A binder to this site has to cover greasy side chains while accommodating the acids and bases that lie among them. The target is a response regulator from Cytophagales, possibly just one domain of it, and the surface in question is mostly helical, with some loop. The binder is an antibody Fv. Every structure and outcome here is computed, and none has been confirmed by experiment.

Target sequence: MLDKPFKVFLVDDDPFCRQLMEQAIRGLDFQDVHSFDNGAACLDALIDEPDIIFLDQMMGSVSGTDALKAIKRFNPDIYVVLVSGQQQVQVAVDSLKYGAFDYVVKDEQLLDRITAVLTKIGQVQELLASRQKTKSKFLSLFSL

Starting antibody: VH: EVQLVESGGGLVQPGKSLKLSCEASGFIFSDNEMHWVRQAPGRGLESVAYINRDGSTTKYADAVKGRFTVSRDNAKNLLFLQMNILKSEDTAMYYCARLNILAGYWGQGTMVTVSS VL: DIQMTQSPSSLPASLGDRVTINCQASQDISKYINWYQQKPGKAPKLLIYYGRFLEDGVPSRFSGSGSGRDSSFTISSLESEDIGSYYCQQNKESLVTFGPGTKLEIK

Backbone model:
Amino acid sequence: MLDKPFKVFLVDDDPFCRQLMEQAIRGLDFQDVHSFDNGAACLDALIDEPDIIFLDQMMGSVSGTDALKAIKRFNPDIYVVLVSGQQQVQVAVDSLKYGAFDYVVKDEQLLDRITAVLTKIGQVQELLASRQKTKSKFLSLFSL
Amino acid sequence: EVQLVESGGGLVQPGKSLKLSCEASGFIFSDNEMHWVRQAPGRGLESVAYINRDGSTTKYADAVKGRFTVSRDNAKNLLFLQMNILKSEDTAMYYCARLNILAGYWGQGTMVTVSS
Amino acid sequence: DIQMTQSPSSLPASLGDRVTINCQASQDISKYINWYQQKPGKAPKLLIYYGRFLEDGVPSRFSGSGSGRDSSFTISSLESEDIGSYYCQQNKESLVTFGPGTKLEIK
């Protein structure tokens, strides 16, 4: 998990939840972690090219769904994980429509859920790297 | 798809009351702050009222303060504007809107004409 | 209460022209500004949000810039479909306010 320098953004207006999540992510050896207390600040920082964004659904006047839509329009390759205080089917459905990688509920298992999501992202990245090597070998078999 | 559909406009005499409604769909209504915005014929856009997610905070333009009341029913996805003591200056197209720094969704408007 | 001014109020232009509309707030609003287009008889349509980001489906010839009290909106090459009225809107405060509008017309 540590051999890739992923930049992680963490957007949540609750300072307790934000610190808890940052500690969990750093405990998984993600060292490049930046946290924000609002969606506007996150949008200002997108030029720094984050790889992963954990995005709270409820951020003052701006919903996480609106921010998700804006982030994916800026760069569709960013893994956005929407984080919600309640299990809501409509929030999960909306996150899929706007291209979220995953949806995570803020409950007593939050740290385990974050670990699971980061593991899934790592597995996707390994598969993409493996498929690129396989495609490269396949193409070289057709060249002389 | 976000949809906002206003209703309840019409012709009304000065001093009378009218209640506007807006039905919201295609988004989680209770997660969003809502607005009423009006536009008099041939004029610019004028904010009328604001209401937060749970309806605990409301704000009004000076021109309507004390006469208009915004409310919401989150169980029914409805936004309301109660307009009392109507004046000819209140004649306008009234829009239901979901506005924030990342979003701007508007209904088609409902026309209110205040005339003797 | 944040007052918004906007210039020019009327803007005749030719197809292909670069068009700029300026907006000024009575106090610092940072980048908390949105820009709308309104066609006659239609509701406003969001074009630019948070000072510079394009709403979905908005052509790249539209842009926004500025921060603080001064913001601008630009159409790099005017097309006939761009005729209409344009409004800036502050979103720093809960009760939003709009500029008085700019009517864009083809000469």

Numbering runs sequentially along each chain rather than following an antibody scheme. Antibody residues are labelled heavy or light, and all others belong to the target. Each mutant is compared with the baseline, the best design so far, which at first is the starting antibody.

Q: Heavy Glu33, in CDR-H1, rests against target Ser61. What does the substitution Glu33 to Leu do?

A: Predicted binding is reduced. The leucine still meets Ser61, but elsewhere light Phe53 loses target Leu43 and light Asp56 loses target Arg73. A greasy side chain may be a poor neighbour for the serine hydroxyl, although the local contact alone does not explain the result.

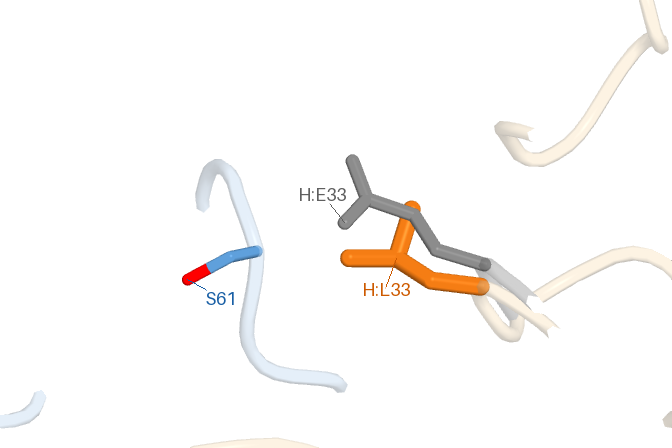
Heavy Glu33 to Leu beside Ser61, with the old side chain in gray, the new one in orange and the target in blue. Dashes in these pictures mark polar contacts in a single prediction; only those that persist from model to model count as bonds in the text.

Q: Heavy Arg53, in CDR-H2, lies on target Met58 and hydrogen bonds to the backbone of Gly60. How does Arg53 to Tyr fare?

A: Predicted binding is unchanged. The tyrosine keeps the Met58 contact and gives up the hydrogen bond, which suggests that neither that bond nor the positive charge is essential.

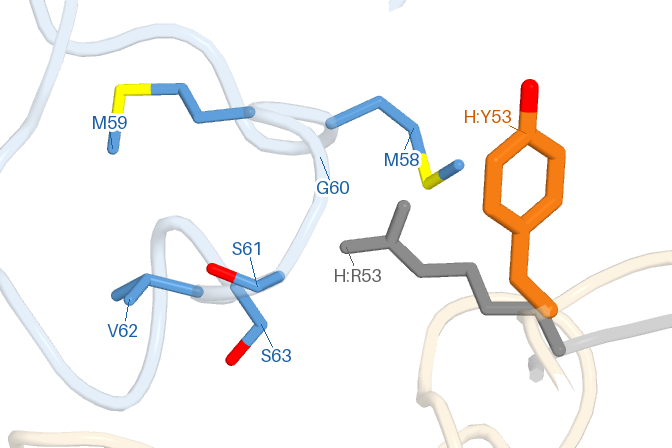
Heavy Arg53 to Tyr, with the target stretch from Met58 to Ser63.

Q: Light Leu54, in CDR-L2, hydrogen bonds to target Arg73 through its backbone. What follows from Leu54 to Gln?

A: The substitution is predicted to be harmless, with no gain either. The glutamine only grazes Arg73, so the original bond seems to contribute little. Leucine stays.

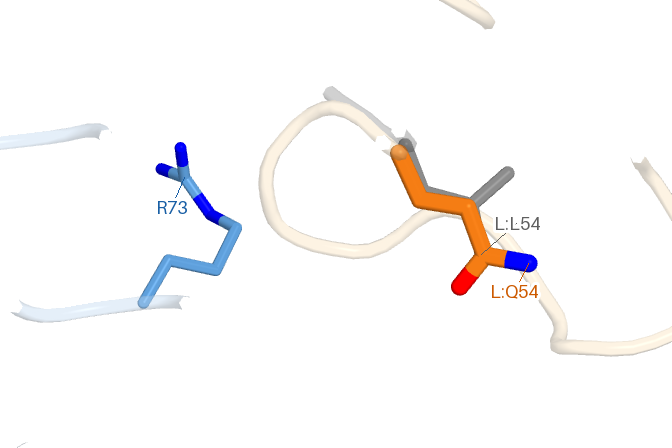
Light Leu54 to Gln near target Arg73.

Q: Light Tyr49, a framework residue just before CDR-L2, sits against target Ala70. What happens with Tyr49 to Met?

A: Predicted affinity increases, and this mutant becomes the baseline. The methionine itself hardly reaches Ala70, but its neighbours gain: heavy Leu102 now meets Ala70, and light Phe53 meets target Leu46 and Phe74. Light Asp56 loosens its contact with Arg73. Replacing a rigid ring with a slimmer, flexible chain probably lets the surrounding hydrophobic groups settle closer to the target.

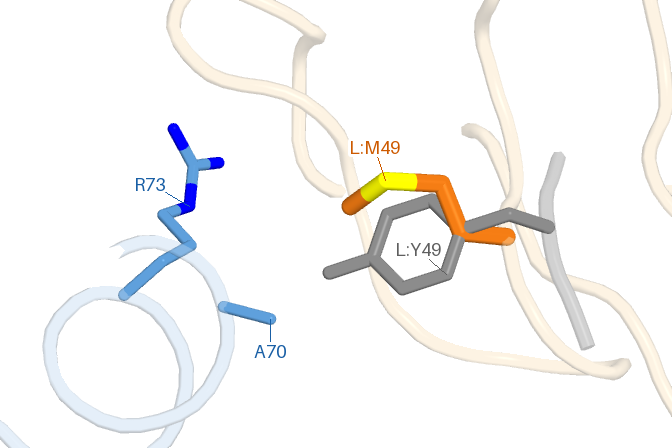
Light Tyr49 to Met, with target Ala70 and Arg73.

Q: Heavy Arg53 started out touching both Met58 and the Gly60 backbone of the target. What about Arg53 to Gln?

A: This mutant is predicted to bind about as well as the baseline, and is not kept. Glutamine holds the Gly60 hydrogen bond and loses Met58, the reverse of tyrosine. Either contact can apparently be spared when the other remains.

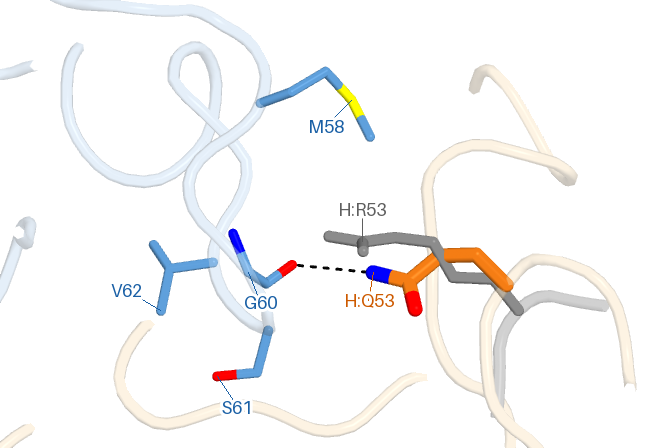
Heavy Arg53 to Gln beside target Met58, Gly60, Ser61 and Val62.

Q: Heavy Leu102, in CDR-H3, touches target Leu43, Val62, Asp66, Ala67 and Ala70. What is the effect of Leu102 to Ala?

A: The mutant is predicted to bind worse. Of those partners, alanine retains only Asp66. A methyl group is likely too short to fill the hydrophobic patch that the branched leucine covers.

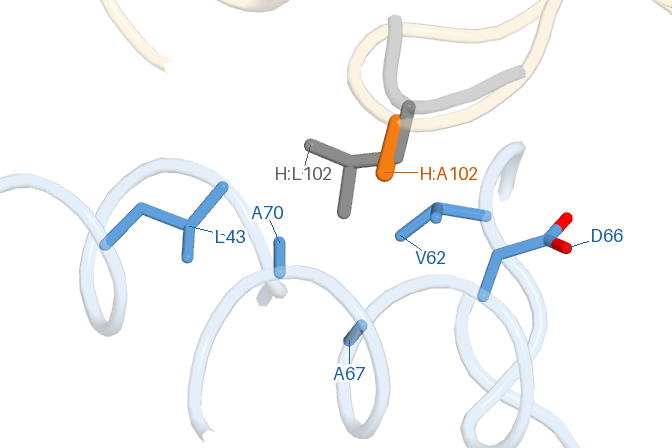
Heavy Leu102 to Ala among target Leu43, Val62, Asp66, Ala67 and Ala70.

Q: Heavy Asn100, also in CDR-H3, leans on target Val62 and hydrogen bonds to Asp66. How does Asn100 to Thr compare?

A: Predicted affinity holds steady, and asparagine is retained. Threonine merely brushes target Ser61 and Asp66, and heavy Leu102 slips off Ala70. The contacts do not explain why these losses cost so little.

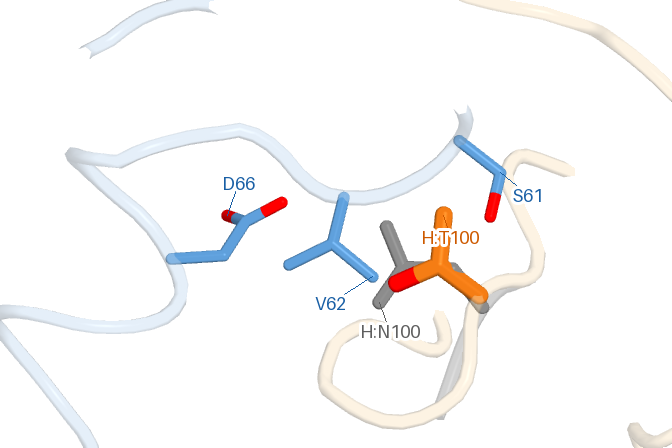
Heavy Asn100 to Thr, with target Ser61, Val62 and Asp66.

Q: Light Asp56, in CDR-L2, now makes only faint contact with target Lys69 and Arg73. What comes of Asp56 to Tyr?

A: Predicted binding is improved, and tyrosine joins light Met49 in the baseline. The ring lies against target Lys69 and Tyr98. An acid might seem the natural partner for two nearby bases, but the short aspartate was hardly engaging them. A larger side chain probably gains by reaching the lysine's hydrocarbon stem and the aromatic ring.

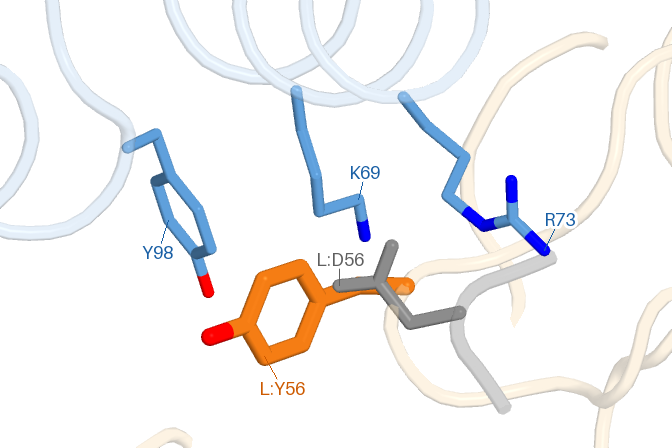
Light Asp56 to Tyr, with target Lys69, Arg73 and Tyr98.

Q: Heavy Gly26, in CDR-H1, makes a backbone hydrogen bond to target Gln90. What does Gly26 to Leu bring?

A: Predicted binding is essentially unchanged, so glycine stays. The leucine just skims Gln90, and light Tyr56 loses target Lys69. The added bulk seems to find no useful surface to cover.

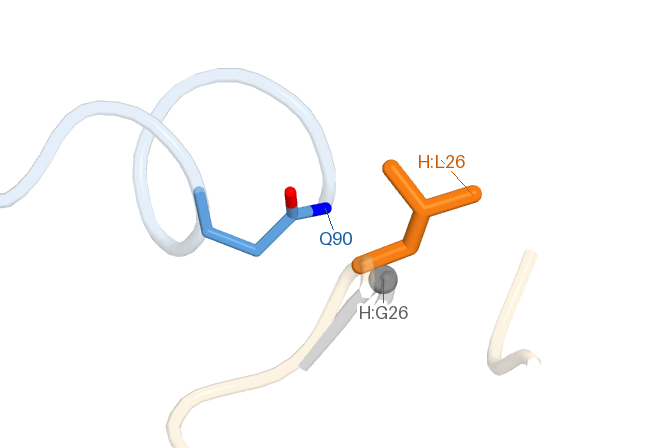
Heavy Gly26 to Leu near target Gln90.

Q: Light Arg52, in CDR-L2, is in marginal contact with target Phe74. How does Arg52 to Phe turn out?

A: The substitution is predicted to be harmful and is dropped. The new ring does lie against Phe74, so the contacts do not account for the loss. The arginine's charge or polarity may matter, since the target's acidic Asp44 lies on this side of the interface, but that is conjecture.

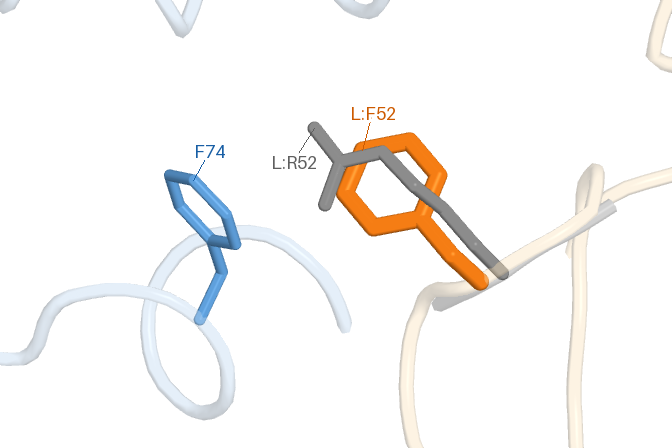
Light Arg52 to Phe beside target Phe74.

Q: In the baseline, light Tyr56 rests on target Lys69 and Tyr98. What is the result of Tyr56 to Arg?

A: This mutant is predicted to bind better and becomes the new baseline. Arginine keeps both contacts, while bringing its positive charge close to that of target Lys97. Both arginine and tyrosine outreach aspartate, which suggests that length counts for more here than matching charges. Why arginine surpasses tyrosine is not evident from the contacts.

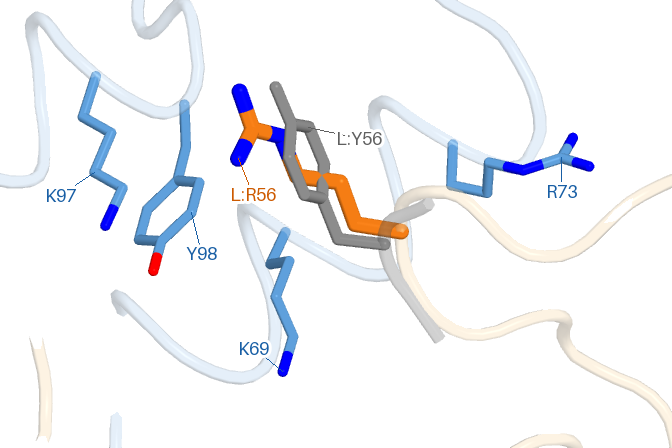
Light Tyr56 to Arg among target Lys69, Arg73, Lys97 and Tyr98.

Q: Heavy Glu33 still lies against target Ser61. What does Glu33 to Asp do?

A: The substitution is predicted to be neutral, and glutamate stays. The shorter acid scarcely reaches Ser61. Leucine kept that contact yet did worse, so polarity or negative charge appears to matter more here than touching the serine.

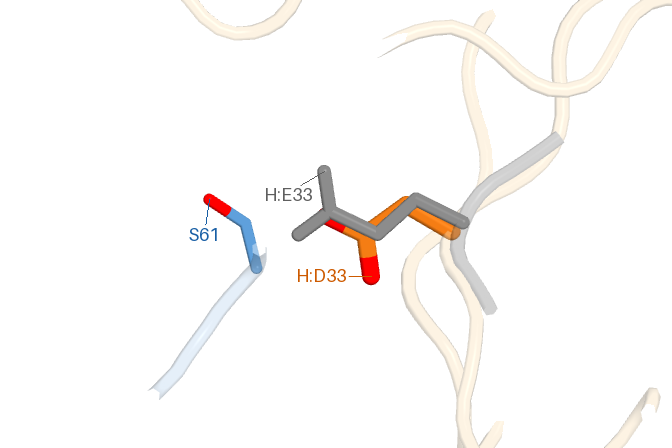
Heavy Glu33 to Asp beside target Ser61.

Q: Light Glu55, in CDR-L2, lies along target Lys69 and forms a salt bridge with it. What happens with Glu55 to Gln?

A: Predicted affinity decreases sharply. The glutamine leaves Lys69 and makes only glancing contact with target Arg73. Elsewhere, light Met49 loses Ala70, heavy Gly26 loses its hydrogen bond to Gln90, and heavy Ile28 loses Gln88. Glutamine is nearly the same shape as glutamate, so the missing charge is the likely cause. The distant losses hint that the salt bridge helps position the whole antibody.

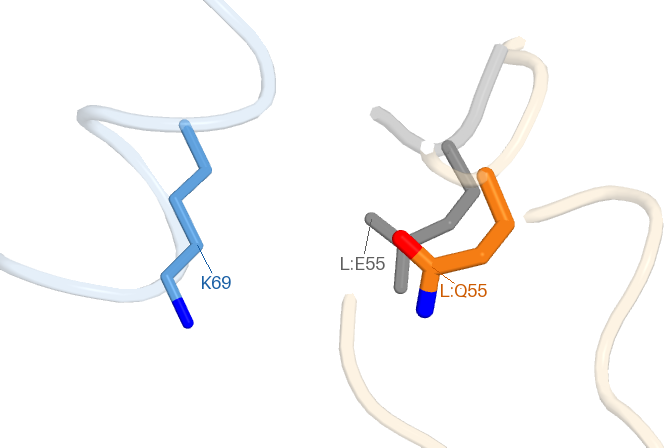
Light Glu55 to Gln, with target Lys69.

Q: With light Met49 and Arg56 both in place, heavy Leu102 touches target Leu43, Val62, Asp66 and Ala67. How does Leu102 to Ala fare in this setting?

A: Predicted binding is greatly reduced. Alanine keeps Asp66 and gains a backbone hydrogen bond to target Lys69, but the hydrophobic contacts vanish, and heavy Asn100 loses its bond to the Ser61 backbone. The new polar contact apparently cannot make up for the uncovered patch.

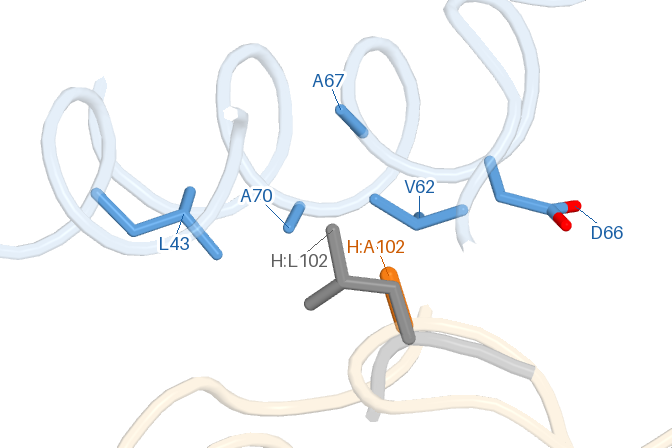
Heavy Leu102 to Ala, with target Leu43, Val62, Asp66, Ala67 and Ala70.

The best design overall differs from the start by two light-chain substitutions, Tyr49 to Met and Asp56 to Arg. It is predicted to bind far better than the starting antibody, and its interface is modelled with confidence.

Final antibody: VH: EVQLVESGGGLVQPGKSLKLSCEASGFIFSDNEMHWVRQAPGRGLESVAYINRDGSTTKYADAVKGRFTVSRDNAKNLLFLQMNILKSEDTAMYYCARLNILAGYWGQGTMVTVSS VL: DIQMTQSPSSLPASLGDRVTINCQASQDISKYINWYQQKPGKAPKLLIMYGRFLERGVPSRFSGSGSGRDSSFTISSLESEDIGSYYCQQNKESLVTFGPGTKLEIK

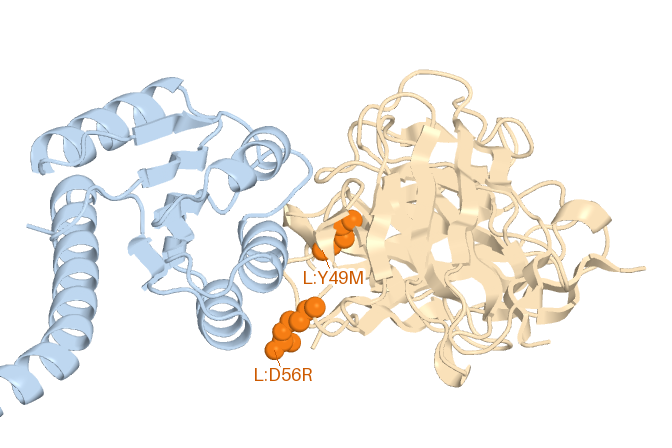
The whole final complex, with the target in pale blue, the antibody in pale orange and the side chains that differ from the start as orange spheres.

For this target, the predictions most strongly favor a leucine-sized hydrophobic side chain at heavy 102, covering target Leu43, Val62 and Ala67, and an acid at light 55, paired with target Lys69. They also favor flexible methionine over tyrosine at light 49, with light Phe53 lying on target Leu43, Leu46 and Phe74. At light 56 they prefer a long side chain that reaches target Lys69 and Tyr98, with arginine the best of those tried.

Salt bridges from heavy Arg98 to target Asp66 and from light Lys31 to target Asp44 appear in both the starting and final models, though no mutant tests them. Heavy 26, 53 and 100 and light 54 tolerate the substitutions tried, and heavy 33 accepts either acid. The predictions argue against shrinking heavy 102, neutralizing light 55, or putting greasy side chains in place of the charged ones at heavy 33 and light 52.